Designing a nanobody against a TACK group aspartyl protease

How does a binder grip a surface where acidic side chains lie beside a hydrophobic patch? Carboxylates are costly to take out of water, while nonpolar groups need a close fit. This site on an aspartyl protease from the TACK group poses both problems.

Target sequence: MGYVRVKGFVGSPEKVRVEEVDFLVDMGAYYTVLPPELTEDLAIRPMARAELLTADKRKVEAYLSYAYIKIGERDGILPVAIMEAPEPCSV

Starting nanobody: QVQLVQSGGGLVQAGGSLRLSCAASVRNPIVLIMGWYRQAPGKQRELVADIKRRGRTNYADSGKGRFTISRDNAKNTVYLQMNRLKPEDTAVYYCHARLLSIDGEDAWGQGTQVTVSS

The predicted pose of the binder on its target:
């Protein structure tokens, strides 16, 4: 459980809207996770449904998509999971 | 799958107030935006106000300064407080919800009549 907080940017793949956020960087995560309200604000559209397992073996429903993400000097279009979360979480 | 149940509305004299309520079932999917539309006879349905999960609001000009939208996320309920009502506010008011879904699914309430007499 290596957690660190880092400022970064998140947006739609087309960069229609881009917003600075505080990411929780979780080295044990399977997906970069964005809260649903953030994705709606940024026009990040759900593209597929998925059922994911959390670390405690609970099943959660999520949507999969792509988002523009920049942390430090590195940026790109990355796959993301859209699901209830208190904050964005990067892998 | 999401059902929107409205309450409130009715007849009120000009200058009066009404509070509309709309509750959504809380299963899946997640409700992203809730709001109110209205339709007067012979007119198109028009936005009155909406509110996002984080509380960001959007108001149409017709009710700006007189109407207040609010949302209780724990109850999945949206409220519209309408003050200083005018006869031109007379319409059927519809609750609306935008759902988290691939197809951009929407849900609509049954409508409630608001009538403002002079």
């Amino acid at each position: 459980m290596g957690y660190v907080r880092v400022k970064g940017f998140v947006g739609s793949p087309e960069k229609v809207r881009v917003e600075e956020v505080d990411f929780l960087v979780d080295m044990g995560a399977y997906y970069t996770v964005l809260p649903p309200e953030l994705t709606e604000d940024l026009a990040i559209r759900p593209m597929a449904r998925a059922e994911l397992l959390t670390a405690d073996k609970r099943k959660v429903e999520a949507y999969l998509s792509y988002a523009y993400i920049k942390i430090g000097e590195r940026d790109g279009i990355l796959p993301v999971a859209i699901m209830e979360a208190p904050e964005p979480c990067s892998v | 799958q999401v059902q929107l149940v409205q309450s409130g509305g009715g007849l009120v004299q000009a200058g009066g107030s009404l509070r509309l309520s709309c509750a959504a079932s809380v299963r899946n999917p997640i409700v992203l935006i809730m709001g109110w539309y209205r339709q007067a006879p012979g007119k198109q349905r028009e936005l009155v106000a909406d509110i996002k999960r984080r509380g960001r609001t959007n108001y149409a000009d017709s009710g700006k300064g007189r109407f207040t939208i609010s949302r209780d996320n724990a109850k999945n309920t949206v409220y519209l407080q309408m003050n200083r009502l005018k006869p031109e506010d007379t319409a059927v008011y519809y609750c609306h919800a935008r759902l988290l879904s691939i197809d951009g699914e929407d849900a609509w309430g049954q409508g409630t009549q608001v009538t403002v007499s002079s």

The target's Glu37, Glu40 and Asp41 lie on a helix, with Glu19 and Glu84 nearby, while its Pro36, Met47, Ala48, Tyr63 and Ile82 offer nonpolar surface. Numbering is sequential along each chain and follows no antibody scheme. Each step makes replacements in the template, the best nanobody so far. All structures here are computed, so every effect on binding is a prediction rather than a measurement.

1. What happens with threonine in place of Ile30, asparagine in place of Leu32 and valine in place of Leu100? In CDR1, Ile30 touches target Glu84, and Leu32 touches Pro36 and Glu40. In CDR3, Leu100 rests against target Pro36, Tyr63 and Ile82, with a backbone hydrogen bond to Tyr63. Computed binding goes down sharply. No reliable pose emerges, possibly because the smaller side chains surrender too much nonpolar contact.

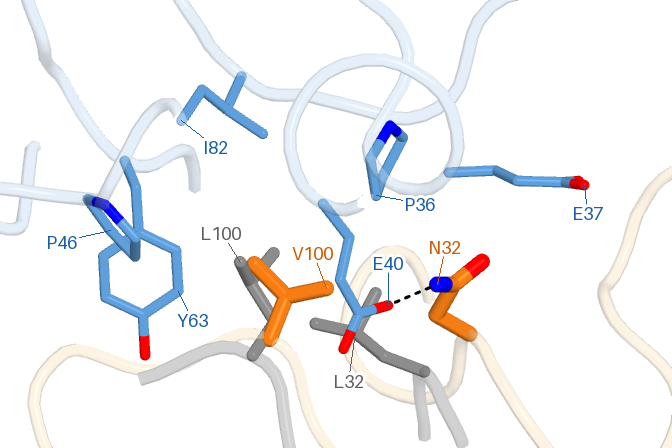
Valine in place of Leu100 and asparagine in place of Leu32, old side chains gray and new orange, with target Pro36, Glu40, Tyr63 and Ile82 in blue. Throughout, dashed lines are the polar contacts of just the one model drawn; the text goes by what most predictions agree on, which may be fewer bonds.

2. What about glutamine in place of Leu32, aspartate in place of Arg54 and leucine in place of Ile102? Leu32 meets target Pro36 and Glu40, CDR2's Arg54 meets Glu37, and CDR3's Ile102 meets Met47, Ala48 and Tyr63. The variant scores below the template. Its placement is uncertain, but aspartate may be repelled by the acidic helix.

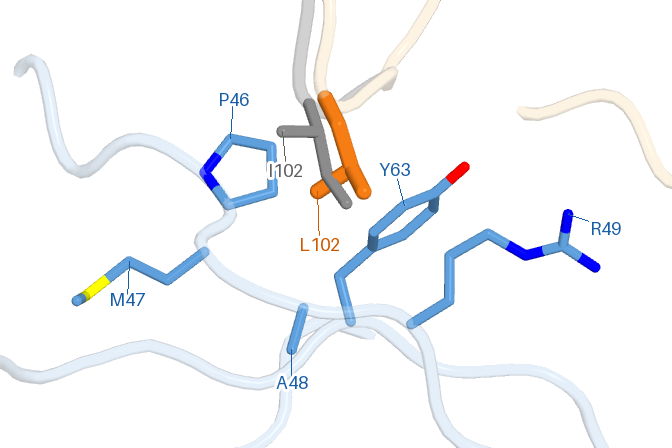
Leucine in place of Ile102, beside target Met47, Ala48 and Tyr63.

3. How does the binder fare with arginine in place of Pro29, valine in place of Ile102 and threonine in place of Asp106? Only Ile102 has steady partners, target Met47, Ala48 and Tyr63. The result is a predicted gain and becomes the template. Val102 keeps those partners, Arg29 in CDR1 grazes target Glu61 and Tyr63, and Thr106 in CDR3 makes no lasting contact. An easier fit or a more positive charge could be responsible.

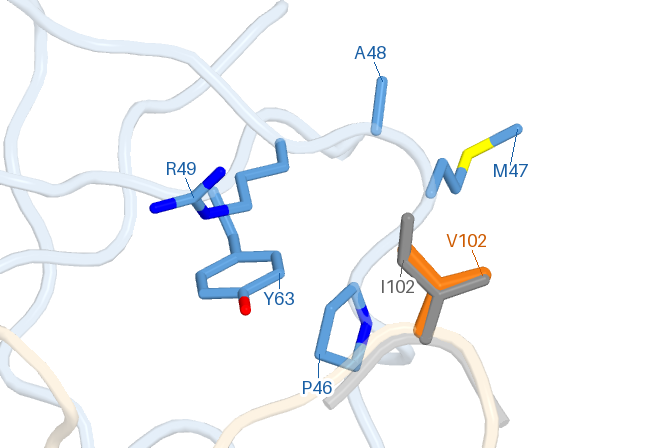
Valine in place of Ile102, beside target Met47, Ala48 and Tyr63.

4. What follows from glycine in place of Asn28, valine in place of Ile33 and glycine in place of Lys52? In CDR1, Asn28 brushes target Glu61 and Ile33 brushes Glu40, while CDR2's Lys52 forms a salt bridge with Asp41. Computed binding goes up greatly, and all three are carried forward. Neither glycine holds the target, but Val33 settles against its Glu40. Binder Arg54 gains a salt bridge to target Glu19, and both it and binder Arg56 now press on Asp41. Removing bulk may let these arginines seat better.

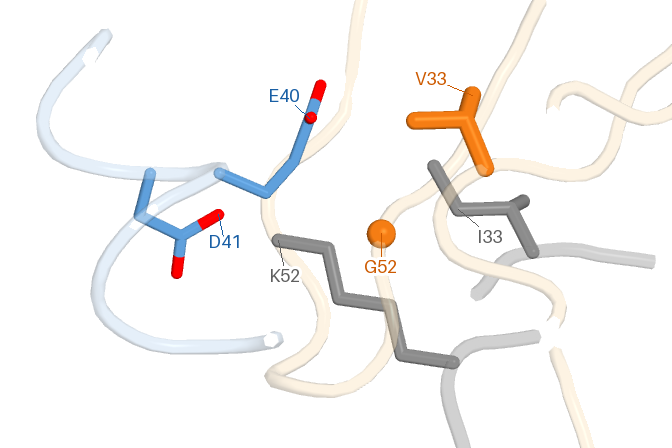
Valine in place of Ile33 and glycine in place of Lys52, with target Glu40 and Asp41.

5. What comes of methionine in place of Leu32, phenylalanine in place of Arg53 and glycine in place of Leu100? Leu32 touches target Pro36 and Glu40, CDR2's Arg53 forms salt bridges with Glu37 and Glu84, and Leu100 covers Pro36, Pro46, Tyr63 and Ile82. The predicted loss is large. No dependable pose results, though phenylalanine cannot pair charges and glycine has no side chain to bury.

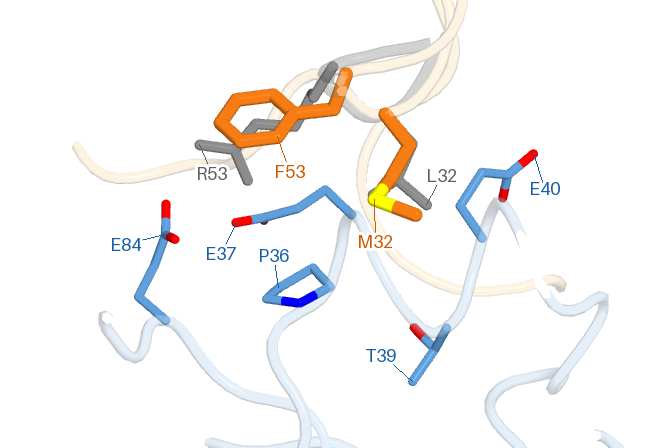
Phenylalanine in place of Arg53 and methionine in place of Leu32, laid onto the template's pose near target Pro36, Glu37, Glu40 and Glu84.

6. What is the effect of asparagine in place of Gly28, proline in place of Arg29 and glutamine in place of Leu32? Here only Leu32 steadily touches the target, at Pro36 and Glu40. The set is predicted to be roughly neutral, so the template stays. Gln32 keeps those contacts and adds a hydrogen bond to the Pro36 backbone, while the other two remain unengaged. The contacts do not explain why the added bond brings no net gain.

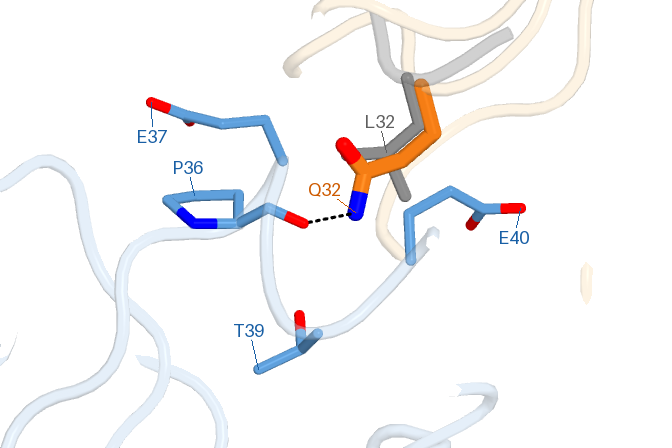
Glutamine in place of Leu32, beside target Pro36 and Glu40.

7. How do glutamate in place of Arg29, phenylalanine in place of Leu99 and aspartate in place of Glu105 compare? None of these CDR1 and CDR3 residues has a steady target partner. Computed binding is essentially unchanged, and the template is kept. The new side chains find no partners either, which probably explains the tolerance.

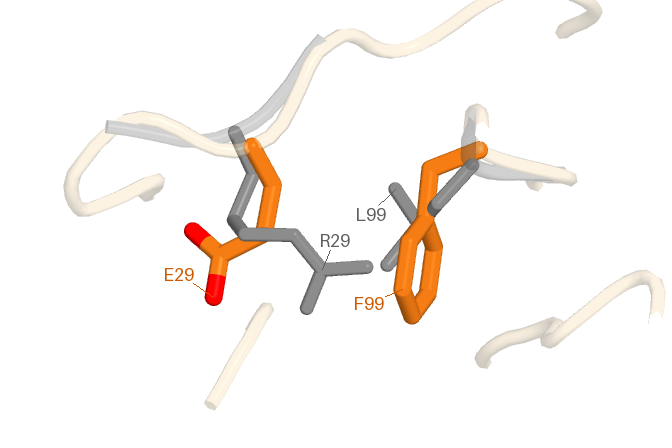
Glutamate in place of Arg29 and phenylalanine in place of Leu99, with no target residue near enough to draw.

8. What if CDR2 carries tyrosine in place of Arg53 and isoleucine in place of Arg56? Arg53 pairs with target Glu37 and Glu84, and Arg56 lies against Asp41, near the target's like-charged Arg17. The variant scores far below the template. Its pose is unresolved, but losing attraction to the acids likely outweighs any relief from repulsion.

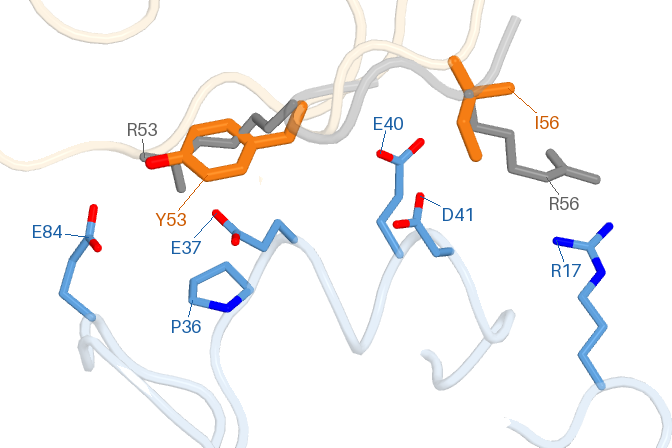
Tyrosine in place of Arg53 and isoleucine in place of Arg56, with target Arg17, Glu37, Asp41 and Glu84.

9. What do serine in place of Arg54, valine in place of Arg56 and aspartate in place of Ser101 do? Arg54 bridges to target Glu19 and Asp41 and touches Glu37 and Leu38. Arg56 meets target Asp41, and CDR3's Ser101 skims Pro46 and Tyr63. Together they are predicted to impair binding severely. Ser54 touches Glu37 and hydrogen-bonds to Asp41, while Val56 and Asp101 make only glancing contact. A neutral hydrogen bond seems a poor substitute for salt bridges.

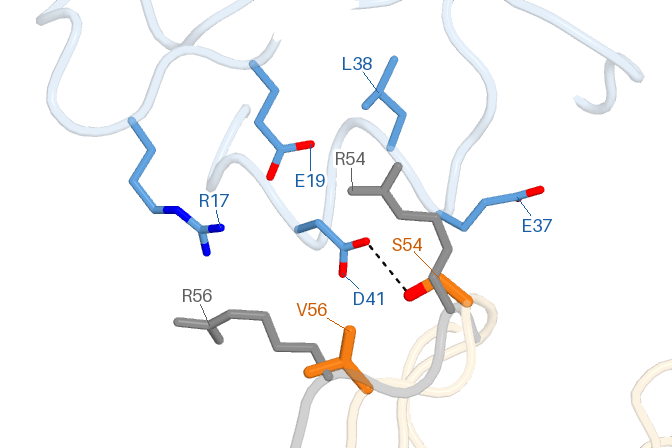
Serine in place of Arg54 and valine in place of Arg56, with target Glu19, Glu37 and Asp41.

10. What if CDR1 carries isoleucine in place of Val31 and glutamine in place of Leu32? Val31 has no steady partner, and Leu32 lies against target Pro36 and Glu40. The pair is predicted to improve binding and enters the template. Ile31 stays unengaged, while Gln32 again keeps the packing and bonds to the Pro36 backbone. That bond may help, but step 6 has it without a gain, so neighboring residues probably matter too.

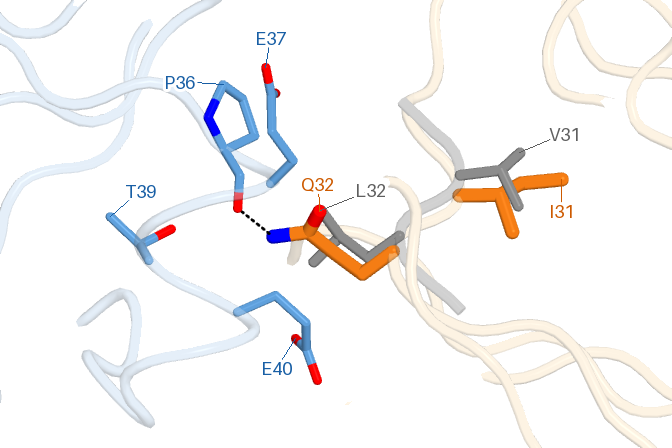
Glutamine in place of Leu32 and isoleucine in place of Val31, with target Pro36 and Glu40.

11. Where do valine in place of Ile30, serine in place of Arg53 and glycine in place of Arg98 lead? Ile30 touches target Pro36 and Glu84, Arg53 pairs with Glu37 and Glu84, and CDR3's Arg98 pairs with Glu40. Computed binding goes down steeply. Val30 keeps its partners and Gly98 has none. Ser53 and the binder's Val33 backbone hydrogen-bond to Glu40, and binder Arg56 bridges to target Asp41, but binder Gln32, Val33 and Arg56 lose packing contacts. The new bonds apparently cannot repay the lost salt bridges and fit.

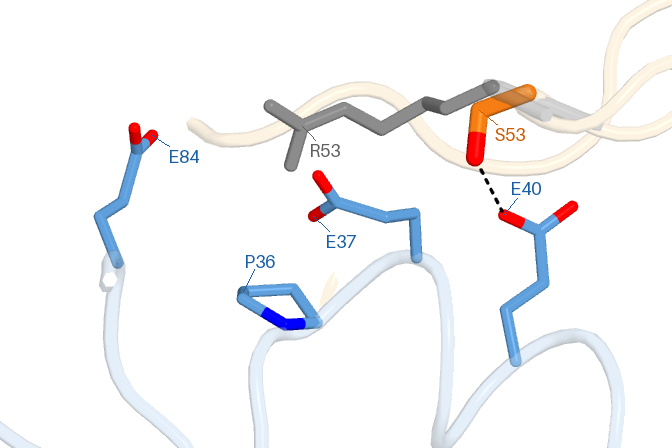
Serine in place of Arg53, with target Glu37, Glu40 and Glu84.

12. What results from leucine in place of Arg29 and leucine in place of Gln32? Arg29 has no lasting contact, while Gln32 touches target Pro36 and Glu40 and bonds to the Pro36 backbone. The pair is predicted to be deleterious. Leu29 finds no partner, and Leu32 preserves the packing without the hydrogen bond. That missing bond may be the cause, though the lost positive charge could contribute.

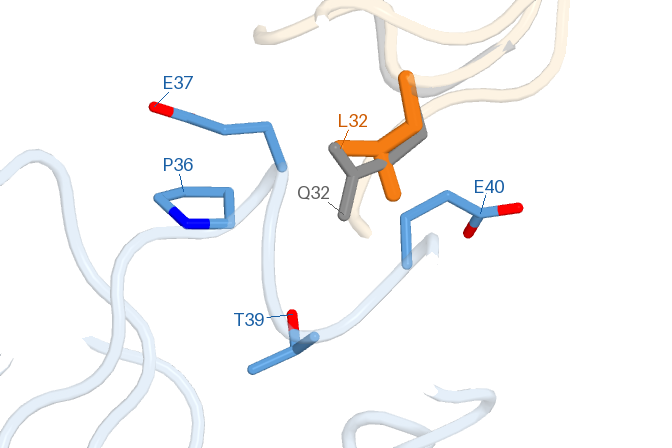
Leucine in place of Gln32, beside target Pro36 and Glu40.

13. How about glycine in place of Arg53, valine in place of Arg56 and histidine in place of Ser101? Arg53 bridges to target Glu37 and Glu84, Arg56 rests on Arg17 and Asp41, and Ser101 grazes Pro46 and Tyr63. This is a large predicted loss. The binder cannot be placed reliably, plausibly because two positive charges facing the acids are gone.

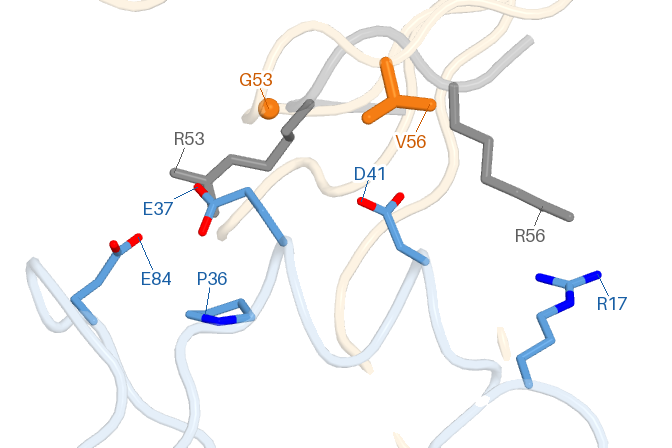
Glycine in place of Arg53 and valine in place of Arg56, with target Arg17, Glu37, Asp41 and Glu84.

14. What happens with arginine in place of Ile30, asparagine in place of Arg98 and isoleucine in place of Ser101? Ile30 contacts target Pro36 and Glu84, Arg98 pairs with Glu40, and Ser101 brushes Pro46 and Tyr63. The design scores far below the template. Its contacts are uncertain, but an arginine added elsewhere does not appear to make up for the original packing and charge pairing.

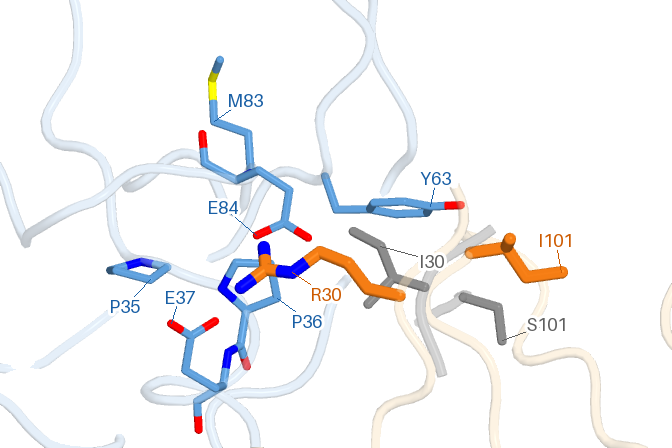
Arginine in place of Ile30 and isoleucine in place of Ser101, laid onto the template's pose near target Pro36, Tyr63 and Glu84.

15. What if CDR3 carries methionine in place of Ser101 and isoleucine in place of Val102? Ser101 skims target Pro46 and Tyr63, and Val102 sits against Met47, Ala48 and Tyr63. Computed binding goes down sharply, leaving no trustworthy pose. Since isoleucine fits in the starting design, crowding by methionine is the likelier cause, although neither replacement is tested alone.

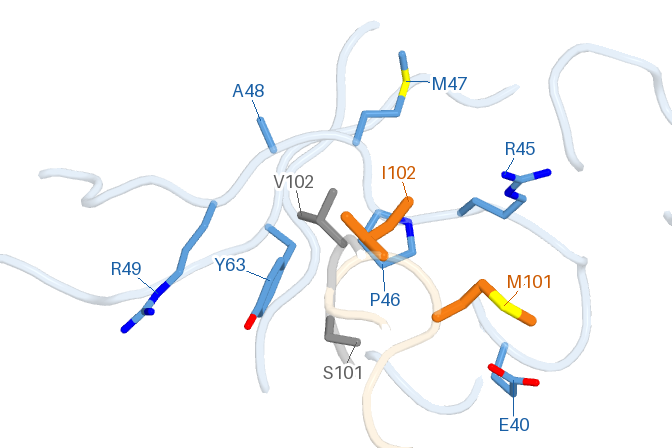
Isoleucine in place of Val102 and methionine in place of Ser101, laid onto the template's pose near target Pro46, Met47, Ala48 and Tyr63.

16. How do histidine in place of Arg98 and isoleucine in place of Leu100 fare? Arg98 bridges to target Glu40, and Leu100 nestles among Pro36, Pro46, Tyr63 and Ile82. They are predicted to be strongly deleterious. No clear pose shows why, but histidine is shorter and mostly uncharged, and isoleucine's branch near the backbone may spoil the fit.

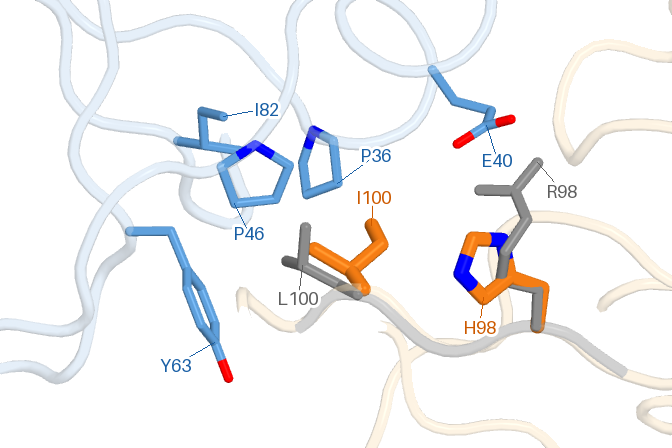
Isoleucine in place of Leu100 and histidine in place of Arg98, laid onto the template's pose near target Pro36, Glu40, Tyr63 and Ile82.

17. What follows from tyrosine in place of Arg53, asparagine in place of Arg98 and threonine in place of Ser101? Between them, the arginines pair with target Glu37, Glu84 and Glu40, while Ser101 lightly touches Pro46 and Tyr63. The predicted loss is large. The pose is undetermined, and neutral polar groups presumably cannot stand in for the charges.

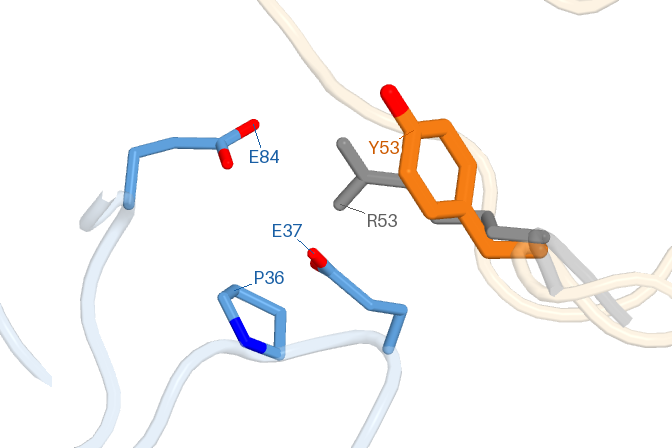
Tyrosine in place of Arg53, with target Pro36, Glu37 and Glu84.

18. What comes of phenylalanine in place of Arg56, valine in place of Ser101 and phenylalanine in place of Val102? Arg56 meets target Arg17 and Asp41, Ser101 grazes Pro46 and Tyr63, and Val102 covers Met47, Ala48 and Tyr63. The set is predicted to impair binding greatly. No convincing pose forms, perhaps because CDR3 grows too bulky as CDR2 loses a charge.

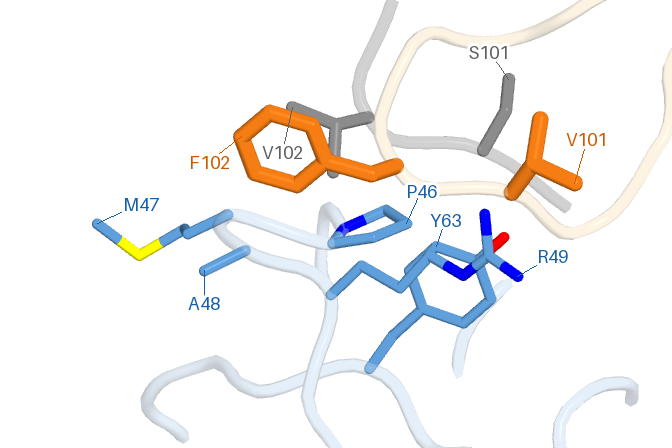
Phenylalanine in place of Val102 and valine in place of Ser101, with target Pro46, Met47, Ala48 and Tyr63.

The best design combines the replacements of steps 3, 4 and 10, and its computed binding is far above that of the starting nanobody.

Final sequence: QVQLVQSGGGLVQAGGSLRLSCAASVRGRIIQVMGWYRQAPGKQRELVADIGRRGRTNYADSGKGRFTISRDNAKNTVYLQMNRLKPEDTAVYYCHARLLSVDGETAWGQGTQVTVSS

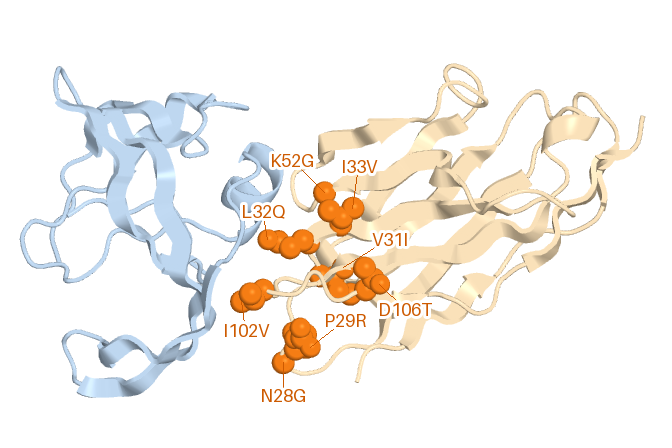
The final complex, target pale blue and binder pale orange, with side chains that differ from the start as orange spheres.

What does this target want from a binder? The predictions favor long, positive side chains facing its acids: binder Arg53 for target Glu37 and Glu84, Arg54 for Glu19 and Asp41, and Arg98 for Glu40, with Arg56 resting on Asp41. Placement seems to matter, since binder Lys52 disappears within a large predicted gain.

They also favor modest aliphatic side chains: binder Leu100 against target Pro36, Pro46, Tyr63 and Ile82, Val102 against Met47, Ala48 and Tyr63, Ile30 against Pro36 and Glu84, and Val33 against Glu40. Glutamine at binder position 32, alongside Ile31, combines packing with a hydrogen bond to the target's backbone.

The predictions argue against removing the interface arginines, reshaping Leu100 or adding bulk at binder positions 101 and 102, though each warning rests on replacements made in combination.